Client: A tryptophan sits in a loop of my target, a DUF1878 domain-containing protein from Oscillospiraceae, with an arginine on one side and glutamates on the other. I have a 72-residue helical minibinder for that site.

Target: MKRTFDTLEERLDYIEFRETLLYAKSPVDRVLFENELTEPEYKAIMDVMEDCRQKLANGENISNTSFEQAVYAVIPDDRHDYHMCEALAEAFAEEQRWEEVFPALYGDMAKYGG

Starting binder: MTMTIPELKERIRSLWARLRRLESIYGIEGRRARRAGEQTEAEAAEAKAEGRVLAAEIEGLRFQLKEAKAQQ

Predicted starting complex, target first:
């Protein structure tokens, strides 16, 4: 389903963001583009990643279920997709950004040898 | 002198922090500031150019990190 916006300004911001994602072509950019995420949503997701990092640094456990719910809280209901959440965490790790979070959330499901 | 795996990781993390600050200038927050007259187009262009240089450096370091991990 195509993303919709309340204002022309928001739609233009979104289109410009998508243009930058196509230019850079990083793993994270591809996930953002394919799942039609906006720049404000991307920034909010980065805050979720930082929260996970802080919890791990404090010796707290994190779970894929709680991570997925935190991501869902910052995106529209019709965009909730756990495959996307896993792909986001994996893409961040591939870019060496919050790289410890993906194995902590999904490491028991498959090996991620480096 | 070849950087160690911890040195590569720290360098990449540092460059991402700088890139994120530049993104606040040329991205959505900066665009809104430019519409409000609080930031110039020249400032945005300079930040974007520097951001591209940093992104290229990060990519090169990620390649070195991948090679260094393969040597373990």
């Amino acid at each position: 389903m195509k993303r919709t916006f309340d204002t022309l300004e928001e739609r233009l911001d979104y289109i410009e963001f998508r243009e930058t994602l196509l230019y850079a072509k990083s793993p994270v950019d591809r996930v953002l583009f394919e799942n039609e995420l906006t720049e404000p949503e991307y920034k909010a997701i980065m805050d979720v990643m930082e929260d996970c990092r802080q919890k791990l640094a404090n010796g707290e456990n994190i779970s894929n279920t709680s991570f997925e719910q935190a991501v869902y809280a910052v995106i529209p209901d019709d965009r909730h997709d756990y495959h996307m959440c896993e792909a986001l965490a994996e893409a961040f790790a591939e870019e060496q950004r919050w790289e410890e979070v993906f194995p902590a959330l999904y490491g028991d499901m498959a090996k991620y040898g480096g | 002198m070849t950087m160690t795996i911890p040195e590569l990781k720290e360098r990449i993390r540092s460059l991402w922090a700088r890139l994120r600050r530049l993104e606040s200038i040329y991205g959505i927050e900066g665009r809104r500031a430019r519409r409000a007259g609080e930031q110039t187009e020249a400032e945005a262009a300079e930040a974007k150019a520097e951001g591209r240089v940093l992104a290229a450096e990060i990519e090169g370091l990620r390649f070195q990190l991948k090679e260094a991990k393969a040597q373990q």

Consultant: That is the target's Trp98. Every structure and outcome we discuss is computed by a prediction model, not measured. Each candidate changes the binder and is compared with the parent sequence, the best so far.

Client: What about Trp16Ile? The tryptophan lies against the target's Glu95 and Arg97 and hydrogen-bonds to the Glu95 backbone.

Consultant: It comes out far behind in the prediction, with no reliable placement on the target. Isoleucine lacks both the broad ring and its hydrogen-bond donor, and either loss could matter.

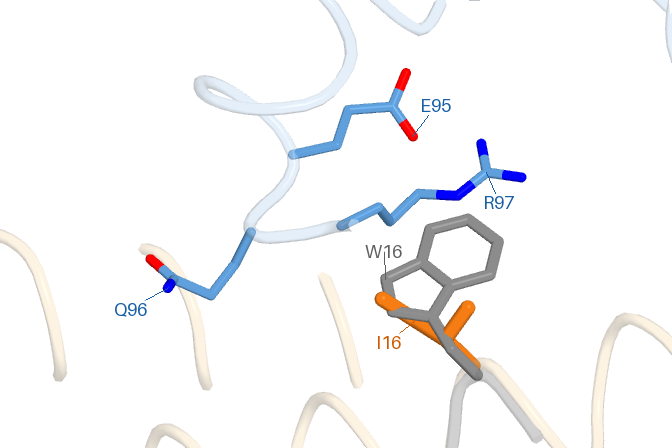
Trp16Ile overlaid on the parent's pose near target Glu95, Gln96 and Arg97, with the old side chain gray, the new one orange and target residues blue. The close-ups each come from a single predicted structure, whose polar contacts are dashed; the text goes by what most predictions agree on, which may be fewer bonds.

Client: And Glu67Gln, in the third helix, where the glutamate has no consistent target contact?

Consultant: The calculation favors it, so it becomes the parent sequence. Gln67 also stays clear of the target. The binder's Arg31 gains a salt bridge to target Glu39 while losing contact with Leu12 and its packing against Asp13. Shedding negative charge may suit this acidic site.

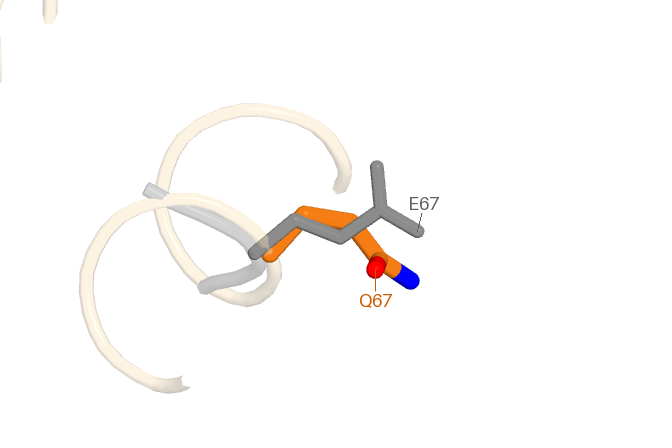
Glu67Gln, with no target residue near enough to draw.

Client: Ala55, in the same helix, has no lasting target contact either. How does Ala55Lys fare?

Consultant: It scores far above the parent and is carried forward. Lys55 finds no regular partner, but the binder's Arg13 gains a salt bridge to target Glu100, and its Arg62 now rests against target Gln96. The benefit looks indirect, perhaps again from net charge.

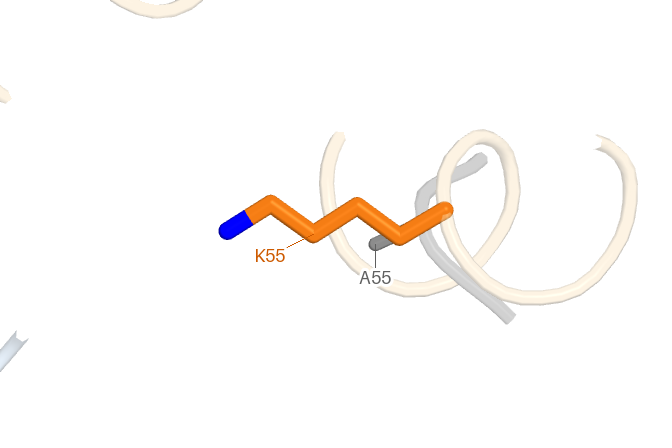
Ala55Lys, with no target residue within drawing range.

Client: In the first helix, Ile12 rests on the target's Gln96. What does Ile12Phe do?

Consultant: It is strongly disfavored by the calculation. The binder docks differently, with Phe12 against the target's Leu8, Arg11 and Leu12. The ring may fit poorly where the compact isoleucine sits.

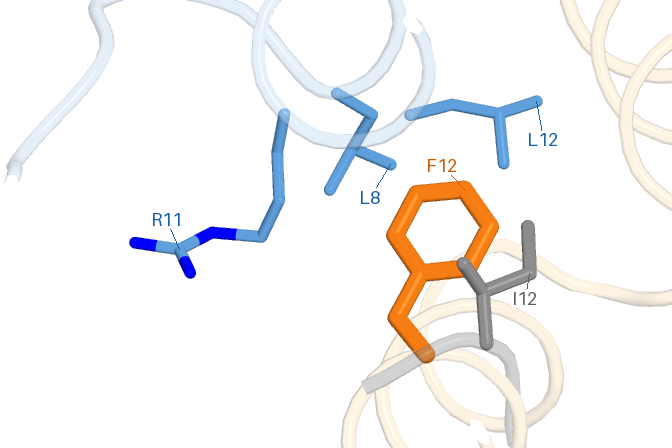
Ile12Phe with target Leu8, Arg11 and Leu12, the parent overlaid on the candidate's pose.

Client: Take Glu29Gln, in the second helix. The glutamate leans on the target's Lys43.

Consultant: That scores below the parent. Gln29 only grazes the lysine. Since the side chains are similar in size, the missing negative charge is the likely cause.

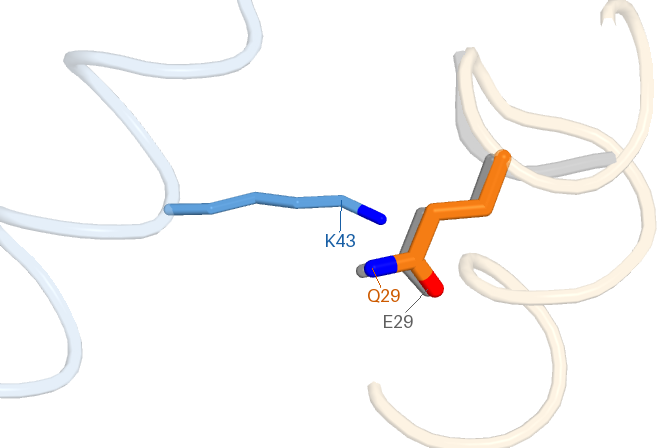
Glu29Gln beside target Lys43.

Client: And Glu29Tyr, at that same contact with Lys43?

Consultant: It is predicted to be very damaging. Tyr29 still touches the lysine, but the binder shifts. Its Arg13 loses the salt bridge to target Glu100 and its packing on Arg53, and its Arg62 leaves target Gln96. Contact alone apparently cannot replace an opposite charge.

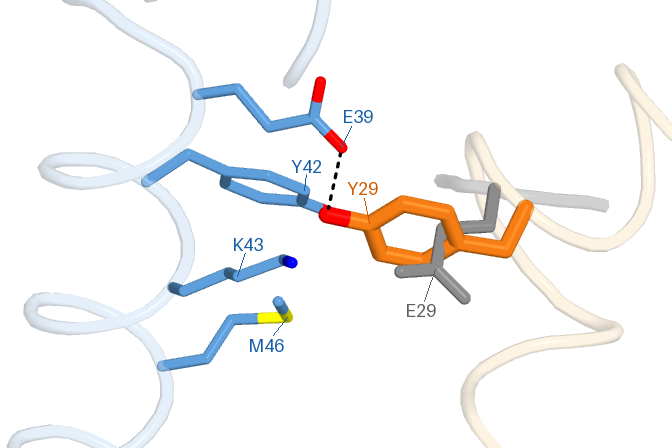
Glu29Tyr with target Glu39, Tyr42, Lys43 and Met46, the parent overlaid on the candidate's pose.

Client: What if Ile12Gln replaces the isoleucine lying against target Gln96?

Consultant: The candidate falls far behind in the prediction. Gln12 hydrogen-bonds to the target's Gln96 and Glu95 backbone, yet the pose moves. The binder's Lys48 and Arg52 reach target Glu19 and Tyr23, respectively, while its Arg13 leaves target Arg53 and Glu100. The new hydrogen bonds seem a poor trade for a snug nonpolar fit.

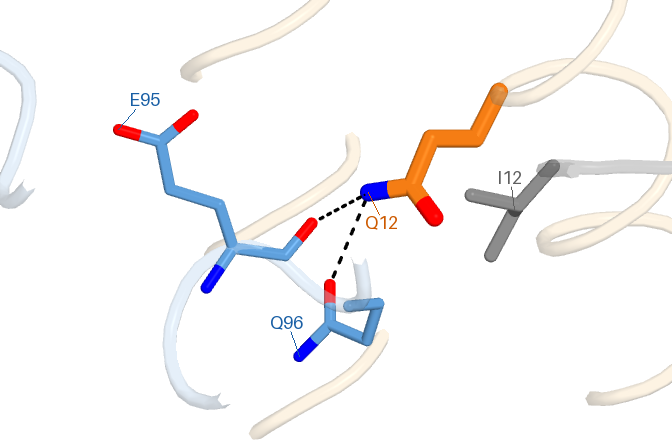
Ile12Gln beside target Glu95 and Gln96.

Client: Arg35, in the second helix, forms salt bridges with the target's Glu9 and Asp13. How about Arg35Tyr?

Consultant: The calculation disfavors it heavily. The binder adopts another orientation, with Tyr35 against target Tyr23. A neutral ring cannot make salt bridges, so this acidic patch probably loses an anchor.

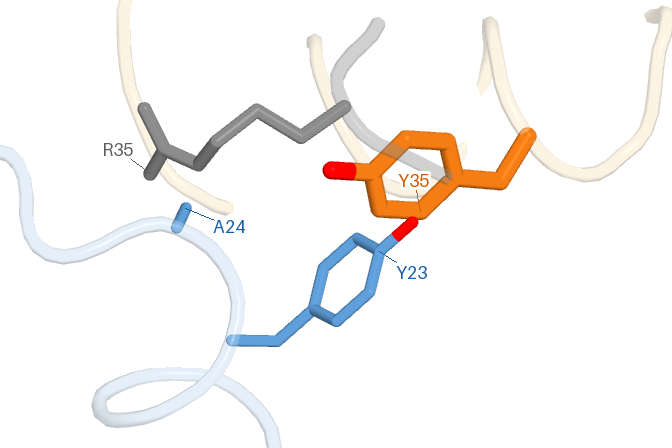
Arg35Tyr with target Tyr23 and Ala24, the parent overlaid on the candidate's pose.

Client: Consider Ile28Gln. This second-helix isoleucine nestles among the target's Asp13, Glu39, Pro40 and Lys43, and its backbone hydrogen-bonds to Glu39.

Consultant: It scores far below the parent. The binder is displaced and Gln28 meets target Tyr42 instead. The binder's Arg13 loses target Glu100, and its Arg20 loses target Met46. Despite its charged rim, this spot seems to need a nonpolar side chain against the proline.

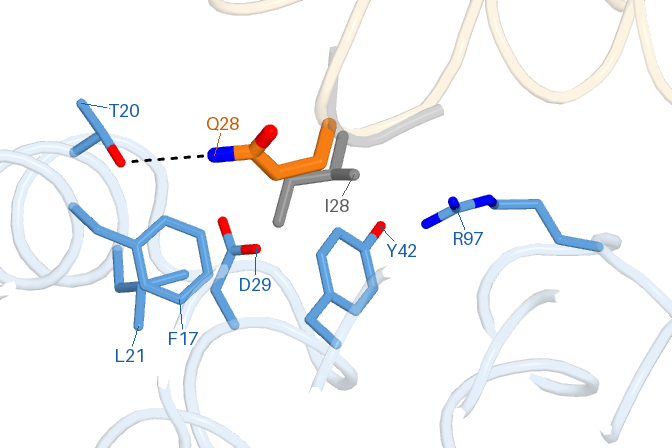
Ile28Gln with target Phe17, Thr20, Leu21, Asp29, Tyr42 and Arg97, the parent overlaid on the candidate's pose.

Client: The binder's Arg13 pairs with target Glu99 and Glu100, and also lies against the like-charged Arg53. What happens with Arg13Tyr?

Consultant: The prediction puts it far behind. Tyr13 touches target Arg53 and hydrogen-bonds to it and to Glu50, but the salt bridges are gone. Their attraction presumably outweighs the repulsion between the arginines.

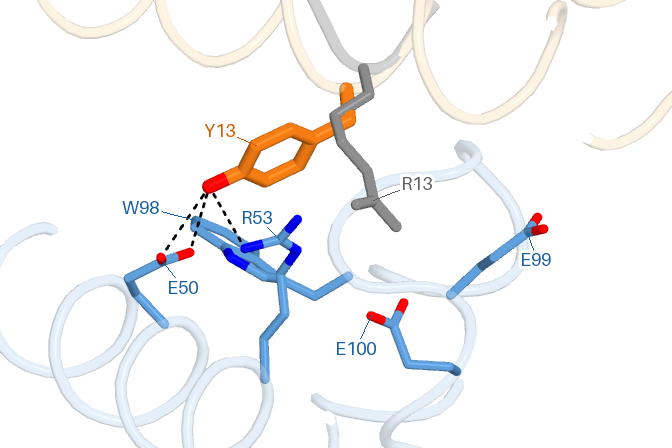
Arg13Tyr among target Glu50, Arg53, Trp98, Glu99 and Glu100.

Client: How does Ile28Arg do, where the isoleucine meets target Asp13, Glu39, Pro40 and Lys43?

Consultant: It is predicted to be highly damaging. Arg28 holds no stable contact, even with acids nearby. The pose shifts, costing the binder's Arg13 its bridge to target Glu100 and its Trp16 the bond to the target's Glu95 backbone. As with glutamine, a longer polar chain seems unable to replace isoleucine's packing.

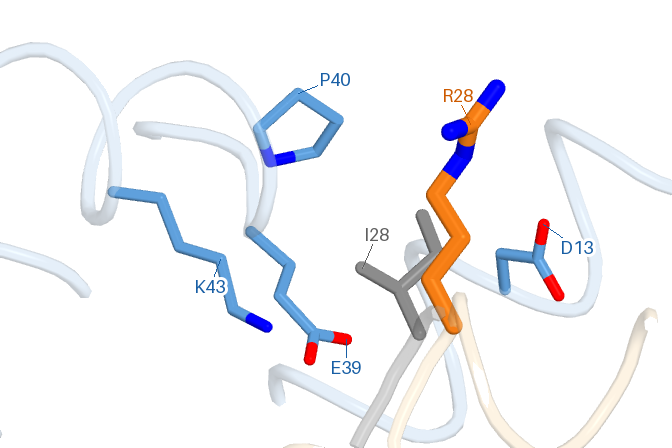
Ile28Arg near target Asp13, Glu39, Pro40 and Lys43.

Client: And Ile12Tyr, at the contact with target Gln96?

Consultant: It comes out far behind, and the prediction cannot settle on a docked arrangement. Together with phenylalanine and glutamine, this suggests the position needs a compact, nonpolar side chain.

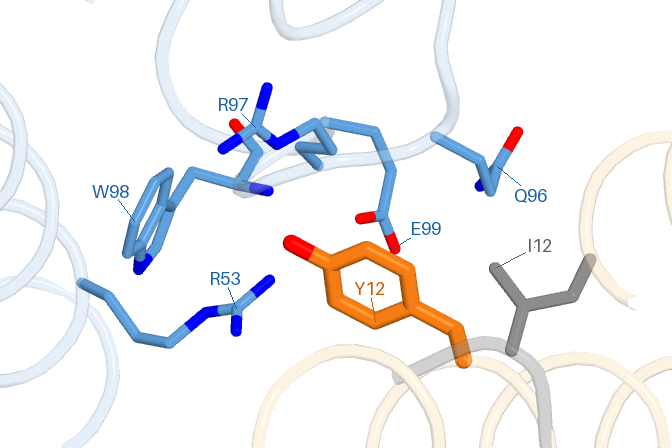
Ile12Tyr overlaid on the parent's pose near target Arg53, Gln96, Arg97, Trp98 and Glu99.

Client: Glu23, in the first helix, only brushes the target's Tyr42, Lys43 and Met46. What about Glu23Arg?

Consultant: The calculation strongly disfavors it and yields no dependable complex. Such light contacts do not explain so large an effect, though the negative charge may matter near target Lys43 or within the arginine-rich binder.

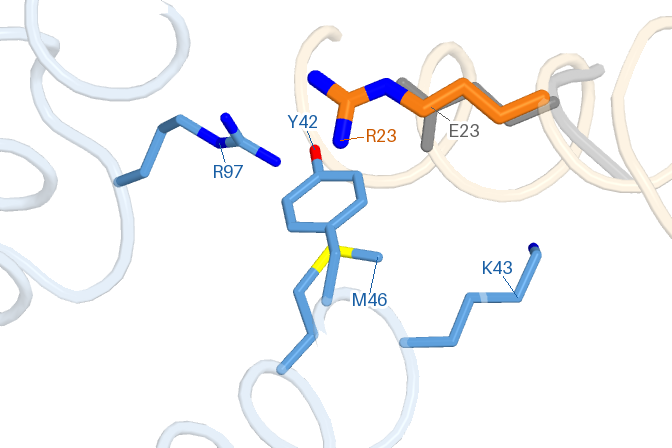
Glu23Arg overlaid on the parent's pose near target Tyr42, Lys43, Met46 and Arg97.

Client: Leu65, in the third helix, sits against the target's Gln96. How does Leu65Val compare?

Consultant: It scores far below the parent. Val65 hardly reaches Gln96, and contacts rearrange: the binder's Arg20 nears the like-charged target Arg97, while its Trp16 and Arg13 lose their links to the target's Glu95 backbone and Glu100. Valine is probably too short to support this loop.

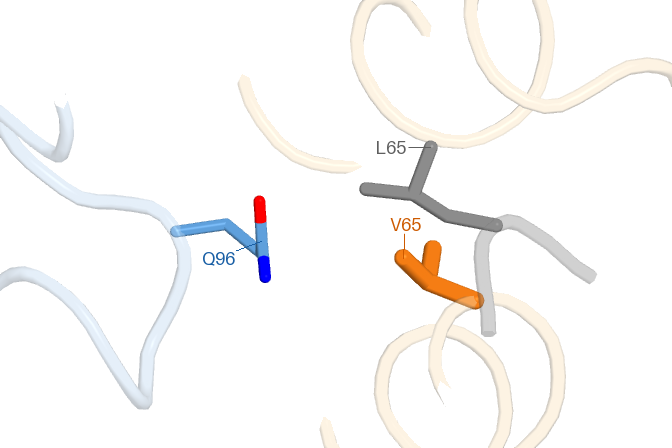
Leu65Val beside target Gln96.

Client: What about Glu29Asp, where the glutamate rests on target Lys43?

Consultant: It is predicted to be advantageous and becomes the parent sequence. Asp29 forms a salt bridge with the lysine. Unlike glutamine and tyrosine it keeps the charge, and its shorter chain seems to place that charge better.

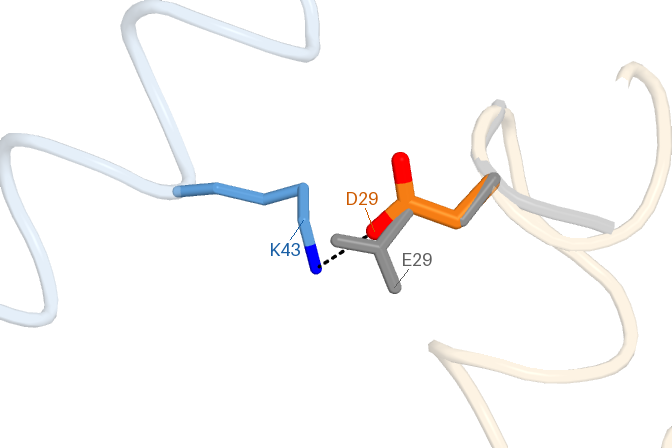
Glu29Asp beside target Lys43.

Client: In this parent, Glu23 lies close to the target's like-charged Glu39. What does Glu23Ser do?

Consultant: It comes out far behind in the prediction, with no trustworthy binding pose. The contacts do not explain this. Both serine and arginine remove the carboxylate, so it may do something useful despite the apparent repulsion.

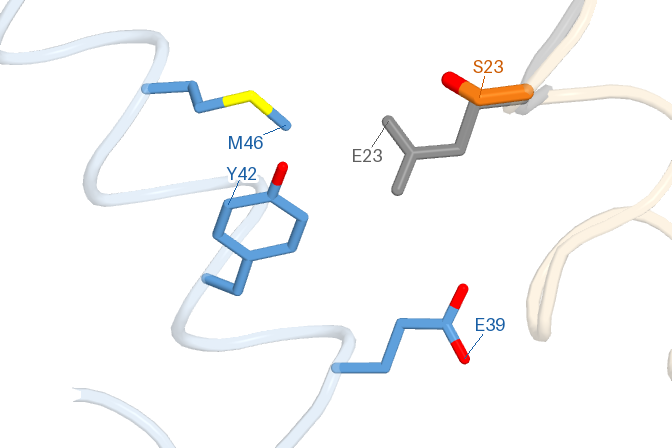
Glu23Ser overlaid on the parent's pose near target Glu39, Tyr42 and Met46.

Client: Which design is best overall?

Consultant: The one with Glu29Asp+Ala55Lys+Glu67Gln. It scores far above the starting binder, and its interface is predicted with confidence.

Final binder: MTMTIPELKERIRSLWARLRRLESIYGIDGRRARRAGEQTEAEAAEAKAEGRVLKAEIEGLRFQLKQAKAQQ

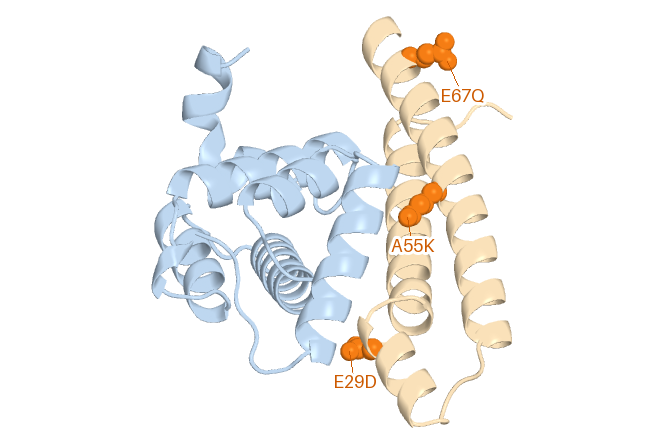
The whole final complex, with the target pale blue, the binder pale orange and the side chains changed from the start as orange spheres.

Client: So what does this target want from a binder?

Consultant: The predictions favor arginines facing its acids: binder Arg13 toward Glu100, and Arg35 toward Asp13. Binder Arg20, Arg31 and Arg32 also form salt bridges, though no candidate tests them. Opposite the target's Lys43, they favor a short acid, Asp29.

They also favor closely fitted nonpolar side chains: binder Trp16 and Leu65 against the target's Gln96 and Arg97 loop, Ile28 against its Pro40, and Ile12, which touches that loop in the starting design. Away from the interface, Lys55 and Gln67 suggest that a more positive binder helps.

By these calculations, avoid shrinking binder positions 16 and 65, putting rings or polar groups at 12, making 28 polar, or neutralizing 13, 29 and 35. Keep Glu23 too, although its contacts give little sign of its predicted importance.